The target is a protease inhibitor I42 family protein from unclassified Roseateles, possibly one domain of it.

Target sequence: MRLKFEAGKPFELKLGSAPSTGYLWEPLTPPAGLRVSELAMEQVAAPSPGDGGQQVFQVLADKPGHYVLAFQYKRRWEREPIETRVIELDLY

Starting nanobody binder, numbered sequentially along the chain: QVQLQESGGGLVQPGGSLRLSCAASGLPFSDYSVGWFRQAPGKEREFVAMIPRGGDSTDYADSVKGRFTISRDNGKNTVYLQMDSLKPEDTAVYYCAADRIISLDYKNPRYYDSWGQGTQVTVSS

Predicted starting complex, target first:
């Protein structure tokens, strides 16, 4: 998946999870110049009723560029993920 | 919550074409990811196509690739589904759905907050 966003402005992505199983999405180390942090639901800008049952991540790039962002679905204490998701970002 | 209205459904012969519209009211559609879903009688609602907020990286169900095209006209606050080479198995109620935060699980209808009422598409001789 490839997404286009304005650099210097944060945007949000969400991923469905089942936290009762101990499995959560964790971002892989982001490329230089890209910051990724998980939001609590009260931190989500303009939240929607369907945001529940998902993890929300805020993404910010300092400058324009092409970035690759990856997430792993795993238990925190385990090394091997059961799923990986990759997105390409074109920040302008 | 954005309000959505589908239009453009109808009866068409196999091999024909239709263009569905999903019009939004009150809020700019450019801020939303939009999905098209369909539901045939006795079946679950299934993913058809998606156009993301902030990009043109569209995706399609394998069954419609090469025949259907999703597009966006922000000036008209509308998303379209152009359906070409229609087959009887495309017969369903078609729904548009919107979500402001991009979900990477966009094929799952549970992750969309706003839904249209649906428009019937019937492909029959």
């Amino acid at each position: 998946m490839r997404l286009k966003f304005e650099a210097g402005k944060p945007f949000e992505l969400k991923l469905g999870s089942a936290p009762s199983t101990g499995y959560l999405w964790e971002p892989l180390t982001p490329p230089a110049g890209l910051r990724v942090s998980e939001l609590a639901m009260e931190q989500v800008a303009a939240p929607s009723p369907g945001d529940g049952g998902q993890q929300v991540f805020q993404v910010l790039a300092d400058k324009p560029g092409h970035y690759v962002l990856a997430f792993q679905y795993k238990r925190r204490w385990e090394r091997e993920p059961i799923e990986t998701r990759v997105i390409e970002l074109d920040l302008y | 919550q954005v309000q959505l209205q589908e239009s453009g459904g109808g009866l068409v012969q196999p091999g024909g074409s239709l263009r569905l519209s999903c019009a939004a009211s009150g809020l700019p559609f450019s801020d939303y990811s939009v999905g098209w879903f369909r539901q045939a009688p006795g079946k679950e609602r299934e993913f058809v196509a998606m156009i993301p907020r902030g990009g043109d990286s569209t995706d399609y169900a394998d069954s419609v690739k090469g025949r259907f095209t999703i597009s966006r006209d922000n000036g008209k606050n509308t998303v379209y589904l152009q359906m070409d080479s229609l087959k009887p198995e495309d017969t369903a109620v078609y729904y548009c759905a919107a979500d402001r935060i991009i979900s990477l699980d966009y094929k799952n209808p549970r992750y969309y907050d706003s839904w249209g009422q649906g428009t019937q598409v019937t492909v029959s001789s």

All structures and outcomes were computed, with effects inferred by comparing predicted interfaces, and none was measured.

## Candidate 1: G55S

Binder Gly55, in CDR2, only grazed target Lys4. In the G55S variant, the predicted hold on the target was about unchanged. Ser55 rested against target Leu3, but binder Gly54 lost its backbone hydrogen bond to target Lys4, perhaps an even trade. The starting design remained the current lead.

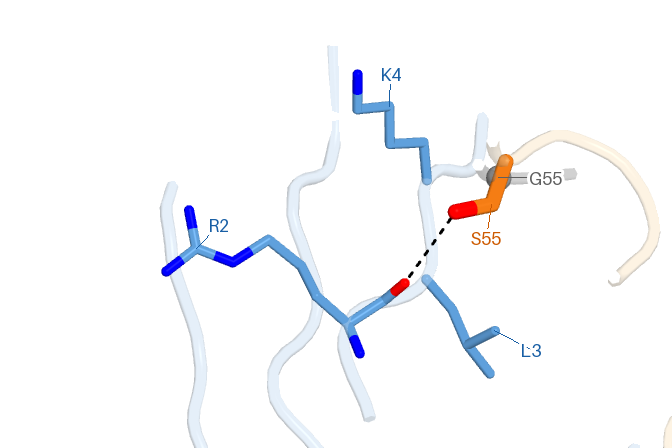
G55S near target Arg2, Leu3 and Lys4, with the old side chain gray, the new one orange and target residues blue. Dashes in these pictures mark polar contacts in a single prediction; the description keeps to bonds found in a majority of the models.

## Candidate 2: D56T+S57A+L104F

In CDR2, Asp56 formed a salt bridge with target Lys4, and Ser57 hydrogen-bonded to target Arg2's backbone. CDR3's Leu104 lay against target Leu15 and Ile87, with backbone bonds to target Lys14 and Arg85. Predicted affinity was far lower than the current lead's, and no reliable pose emerged. Lost polar contacts or an oversized ring at 104 could be responsible. All three mutations were dropped.

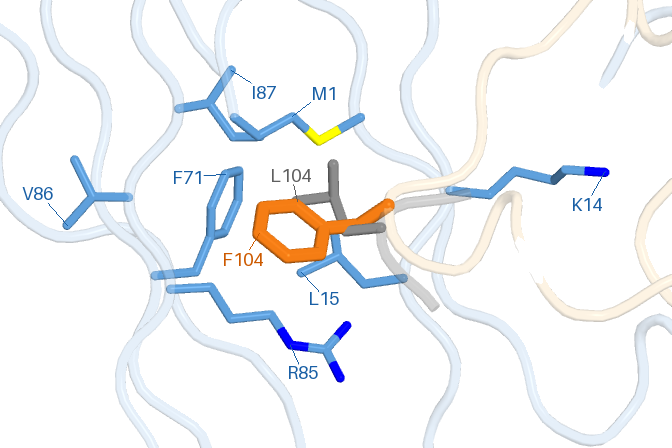
L104F among target Lys14, Leu15, Arg85 and Ile87.

## Candidate 3: P52V

CDR2's Pro52 leaned on target Leu3. After P52V, the binder was predicted to bind much as before. Valine reached target Met1 as well as Leu3, but the added hydrophobic contact may have been offset by losing binder Asp56's salt bridge to target Lys4. The current lead stood.

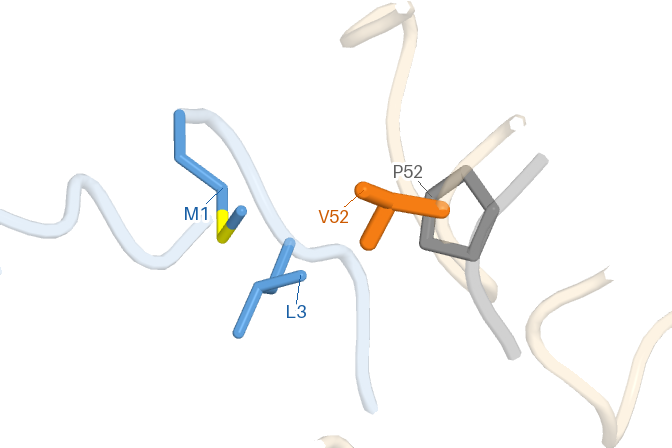
P52V beside target Met1 and Leu3.

## Candidate 4: P52V+G55S+I102Q

Binder Pro52 touched target Leu3, and Gly55 skimmed target Lys4. CDR3's Ile102 nestled against target Leu3, Phe5 and Leu13, pairing backbones with Lys14. For this variant, predicted affinity improved, making it the current lead.

The pose shifted. Val52 kept the Leu3 contact, while Gln102 gave it up and retained the others. Binder Ser55 and Ser57 now hydrogen-bonded to target Lys4's backbone, which lost its bond to binder Gly54, and binder Asp56's salt bridge broke. Since P52V and G55S were each neutral alone, the gain probably required I102Q or the combination.

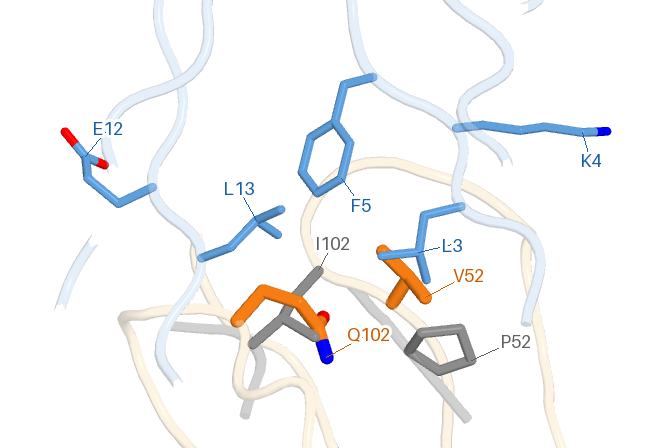
I102Q and P52V with target Leu3, Phe5 and Leu13.

## Candidate 5: G54A+Y106S

Binder Gly54 now brushed target Tyr92, and CDR3's Tyr106 rested on target Met1. In this variant, the modelled hold was weaker. Ala54 made a backbone hydrogen bond to target Tyr92, but Ser106 scarcely reached Met1. Losing the ring's cover of methionine may have outweighed the new bond. Neither mutation was kept.

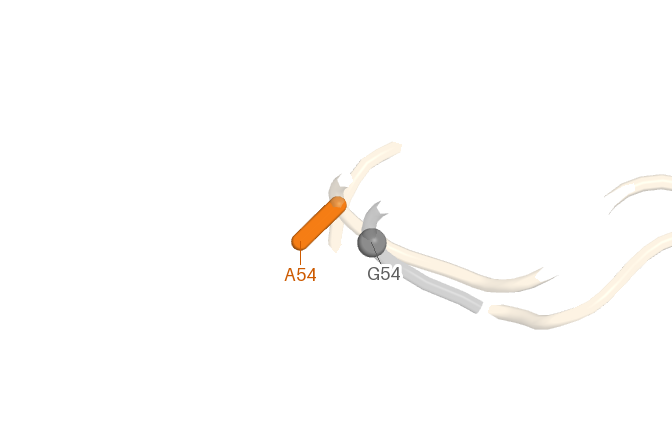
G54A, with no target residue close enough to draw.

## Candidate 6: G54N+D113K

Binder Gly54 had only its faint contact with target Tyr92, and CDR3's Asp113 had no consistent partner. Predicted affinity was higher, and this candidate became the current lead.

Lys113 formed a salt bridge with target Glu42, while Asn54 merely grazed target Lys4. Binder Arg53 also met target Phe5, and binder Ser103 hydrogen-bonded to target Gln54. A positive charge plausibly suited this acidic region, although neither mutation was tested alone.

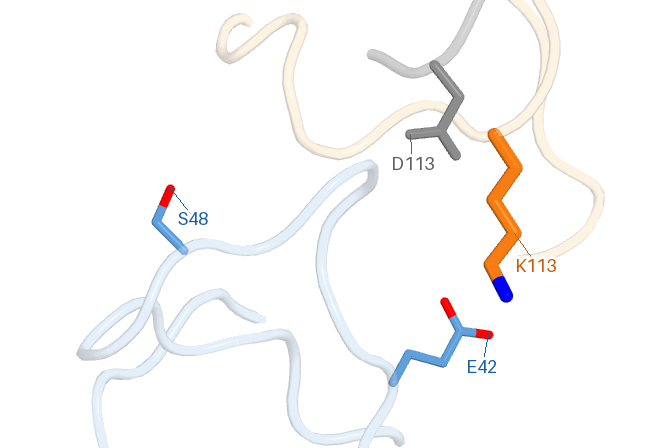
D113K near target Glu42 and Ser48.

## Candidate 7: Y32A+R110Q+Y111S

CDR1's Tyr32 made no steady contact. In CDR3, Arg110 touched target Val44 and formed a salt bridge with Asp51, while Tyr111 covered target Gly16, Val44 and Gln54. After these mutations, the binder was expected to bind about as before.

Ala32 stayed out of contact and Gln110 kept only glancing ones. New hydrogen bonds, from Ser111's backbone to target Lys14 and from binder Asn54 to target Tyr92, may have compensated. The current lead was retained.

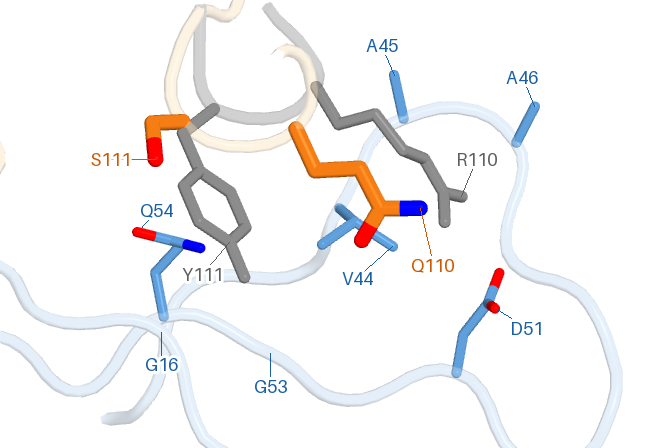
R110Q and Y111S near target Gly16, Val44, Asp51 and Gln54.

## Candidate 8: S103E

CDR3's Ser103 sat against target Lys14 and hydrogen-bonded to target Gln54. For S103E, predicted affinity declined sharply, and the mutation was discarded. Glutamate kept both interactions, though binder Arg110 slipped off target Val44. The contacts hardly explain so large a drop; a longer, charged side chain may be costly to accommodate here.

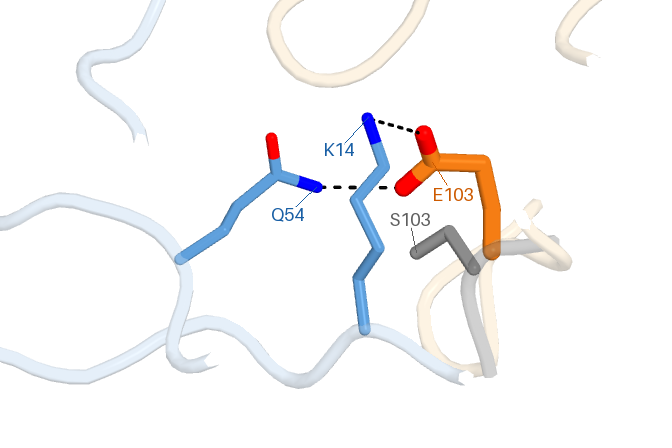
S103E beside target Lys14 and Gln54.

## Candidate 9: R53P+Y111S+Y112W

CDR2's Arg53 touched target Phe5, binder Tyr111 covered target Gly16, Val44 and Gln54, and binder Tyr112 had no regular partner. In this variant, the predicted hold was essentially unchanged, leaving the current lead in place. Pro53 just brushed target Lys4, and Trp112 found no partner. Ser111's backbone again bonded to target Lys14, possibly offsetting the lost ring.

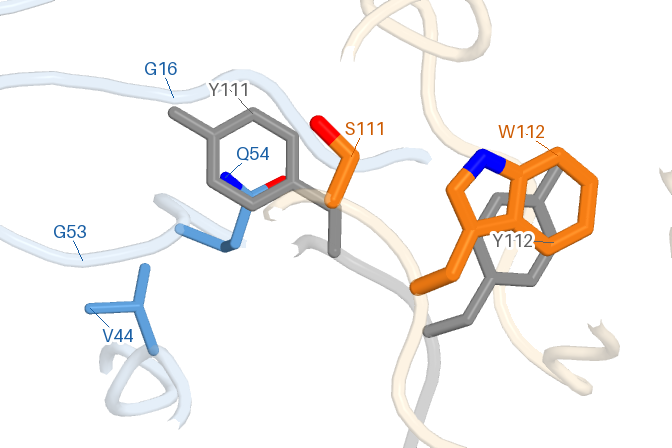
Y111S and Y112W near target Gly16, Val44 and Gln54.

## Candidate 10: R53P+S57D+R110Q

Binder Arg53 touched target Phe5, Ser57 grazed target Arg2, and Arg110 engaged target Val44 and Asp51. Computed affinity was lower than the current lead's, so the candidate was set aside.

Asp57 bonded to target Arg2's backbone, but Pro53 left Phe5 and Gln110 lost the salt bridge. R53P and R110Q had each appeared in neutral candidates, so suspicion fell on S57D or the combination.

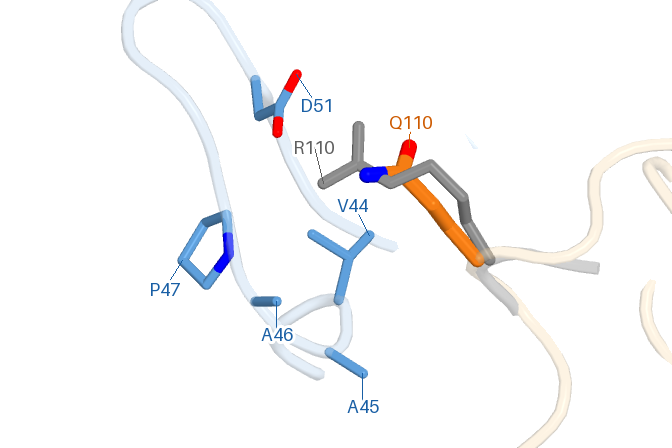
R110Q near target Val44 and Asp51.

## Candidate 11: R53L

Binder Arg53 lay against target Phe5. After R53L, the binder was predicted to bind tighter and became the current lead.

Leu53 itself made no steady contact. Instead, binder Asn54 bonded to target Lys4's backbone, and Ser55 gained a backbone bond to target Arg2. Binder Asp99 lost both its salt bridge to target Lys14 and its unfavorable proximity to target Glu42. Leucine probably acted indirectly, letting CDR2 settle along the target's N-terminal strand.

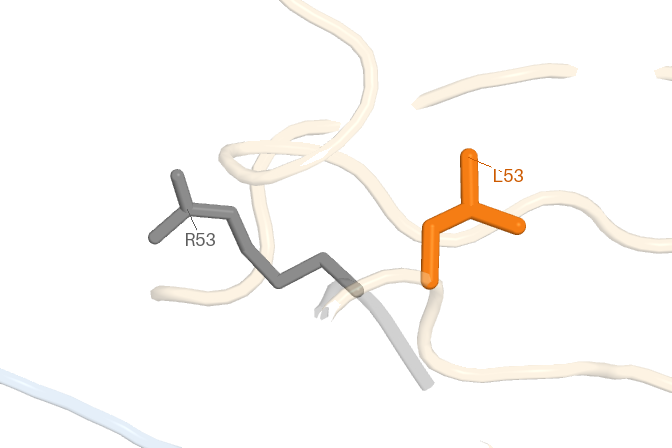
R53L, with the old binder laid onto the new pose and no target residue close enough to draw.

## Candidate 12: R110Q

Binder Arg110 formed a salt bridge with target Asp51. For R110Q, predicted affinity held steady. Gln110 had no lasting contact, suggesting that the bridge contributed little, as is common when charges are exposed to water. The current lead kept its arginine.

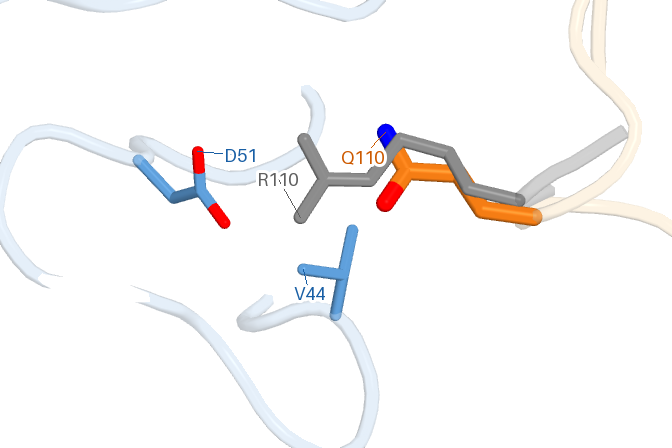
R110Q with target Val44 and Asp51.

## Candidate 13: Q102Y+D105K

Binder Gln102 touched target Phe5 and Glu12 and paired backbones with Lys14. CDR3's Asp105 lay against target Leu15, hydrogen-bonding to target Gln54 and the Gly16 backbone. In this variant, the predicted hold was far weaker, and the complex could not be modelled confidently. Tyrosine may have crowded the site, or lysine may have failed to replace aspartate as a hydrogen-bond acceptor. Both were dropped.

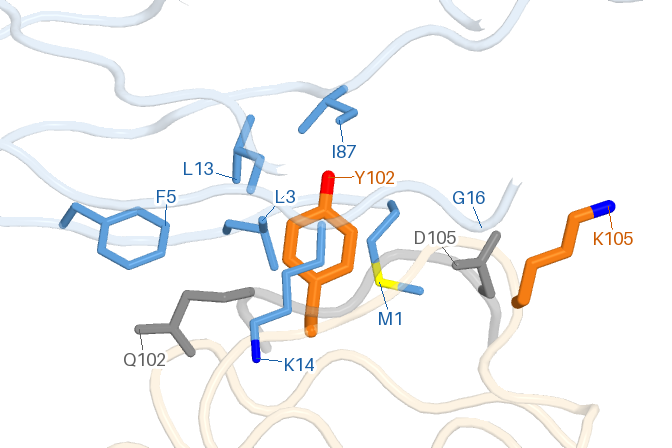
Q102Y and D105K near target Phe5, Leu13, Lys14 and Gly16.

## Candidate 14: Y32A+Y111S

Binder Tyr32 had no stable contact, while Tyr111 covered target Gly16, Val44 and Gln54. Predicted affinity was far lower, and the current lead stood.

Ser111's backbone bonded to target Lys14, but binder Ser55 and Ser57 lost contacts with target Arg2. Both mutations had been tolerated in candidate 7, so their cost apparently depended on context, perhaps on the CDR2 arrangement that came with Leu53.

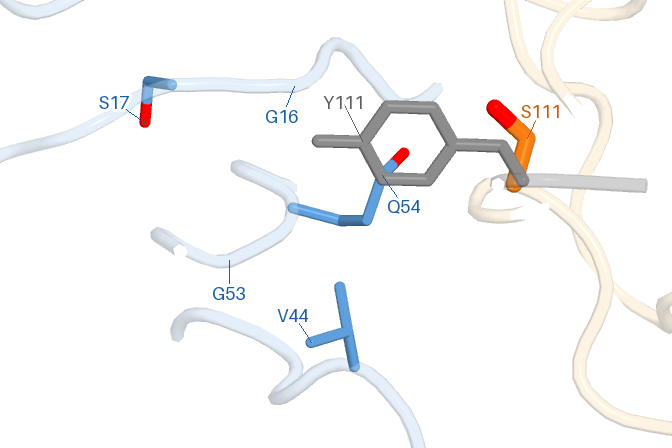
Y111S near target Gly16, Val44 and Gln54.

## Candidate 15: S57D+R110Q+Y111S

Binder Ser57 bonded to target Arg2's backbone, Arg110 paired with target Asp51, and Tyr111 covered target Gly16, Val44 and Gln54. After these mutations, the binder was predicted to bind more loosely, and none was kept.

Asp57 preserved the Arg2 bond and Gln110 paired backbones with target Ala45 and Ala46, but Ser111 made only faint contacts. Since R110Q alone was neutral, the lost ring or the added negative charge seemed likelier causes.

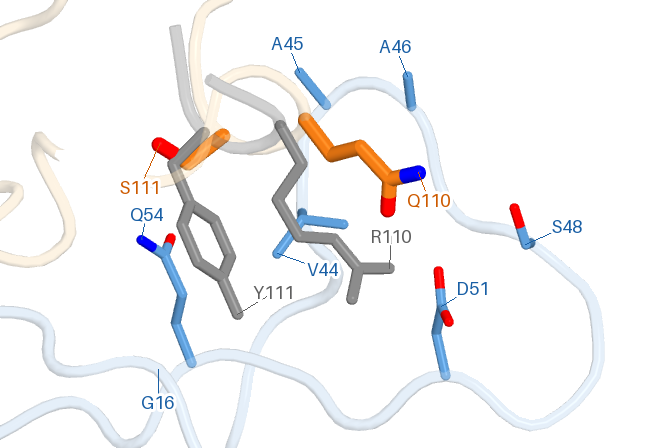
R110Q and Y111S near target Val44, Ala45, Ala46 and Asp51.

## Candidate 16: L53P

Binder Leu53 had no persistent target contact. For L53P, predicted affinity declined steeply, and the mutation was rejected.

Pro53 only skimmed target Lys4 and Phe5. Binder Asn54 let go of target Lys4 and Val52 left target Met1, while binder Asp99 returned to target Lys14 and Glu42. Proline's constrained backbone probably undid the loop arrangement that leucine allowed.

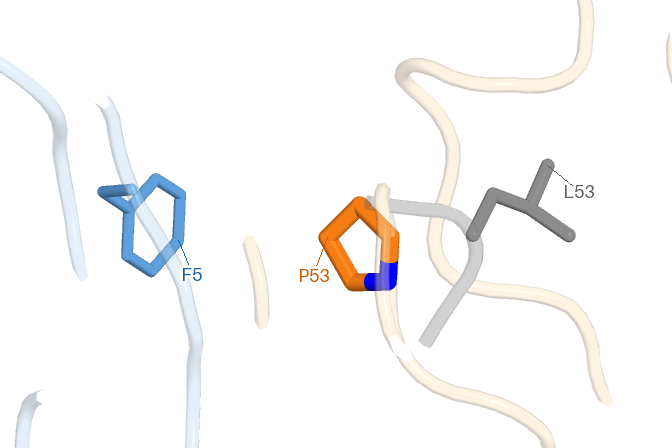
L53P near target Phe5, with the old binder laid onto the new pose.

## What the predictions favor

The best design was candidate 11, carrying P52V+R53L+G54N+G55S+I102Q+D113K. Its interface was confidently modelled, and its predicted binding was far stronger than the starting design's.

Final sequence: QVQLQESGGGLVQPGGSLRLSCAASGLPFSDYSVGWFRQAPGKEREFVAMIVLNSDSTDYADSVKGRFTISRDNGKNTVYLQMDSLKPEDTAVYYCAADRIQSLDYKNPRYYKSWGQGTQVTVSS

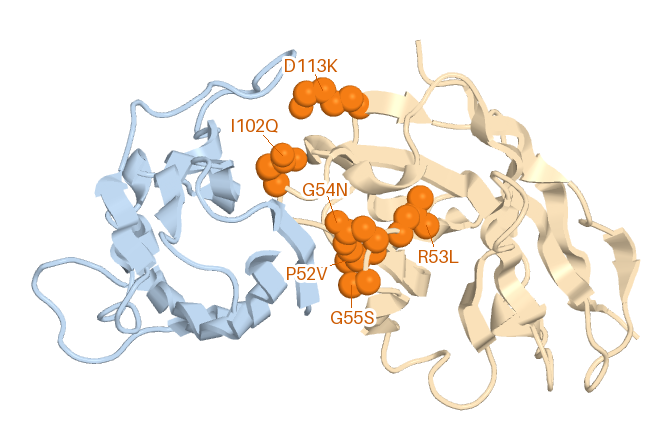
The final complex, with the target pale blue, the binder pale orange and side chains that differ from the start as orange spheres.

Along the target's Met1–Lys4 stretch, the predictions favored a CDR2 with hydrophobic Val52 and small polar residues at 54, 55 and 57 that bond to the target backbone. Leucine at 53 seemed to support this arrangement.

In CDR3, binder Gln102 and Leu104 paired backbones with target Lys14, and Leu104's aliphatic side chain met target Leu13, Leu15 and Ile87. Small Ser103 and the acceptor Asp105 bonded to target Gln54. Binder tyrosines 106 and 111 covered target Met1 and Val44, respectively. Salt bridges looked less important: Arg110's was dispensable, and Lys113's did not persist in the final model.

The clearest changes to avoid were glutamate at binder position 103 and proline in place of Leu53. The predictions also disfavored aromatics at 102 or 104, lysine at 105, aspartate at 57, and serine at 106 or, once Leu53 was present, at 111, though these were tested only in combinations.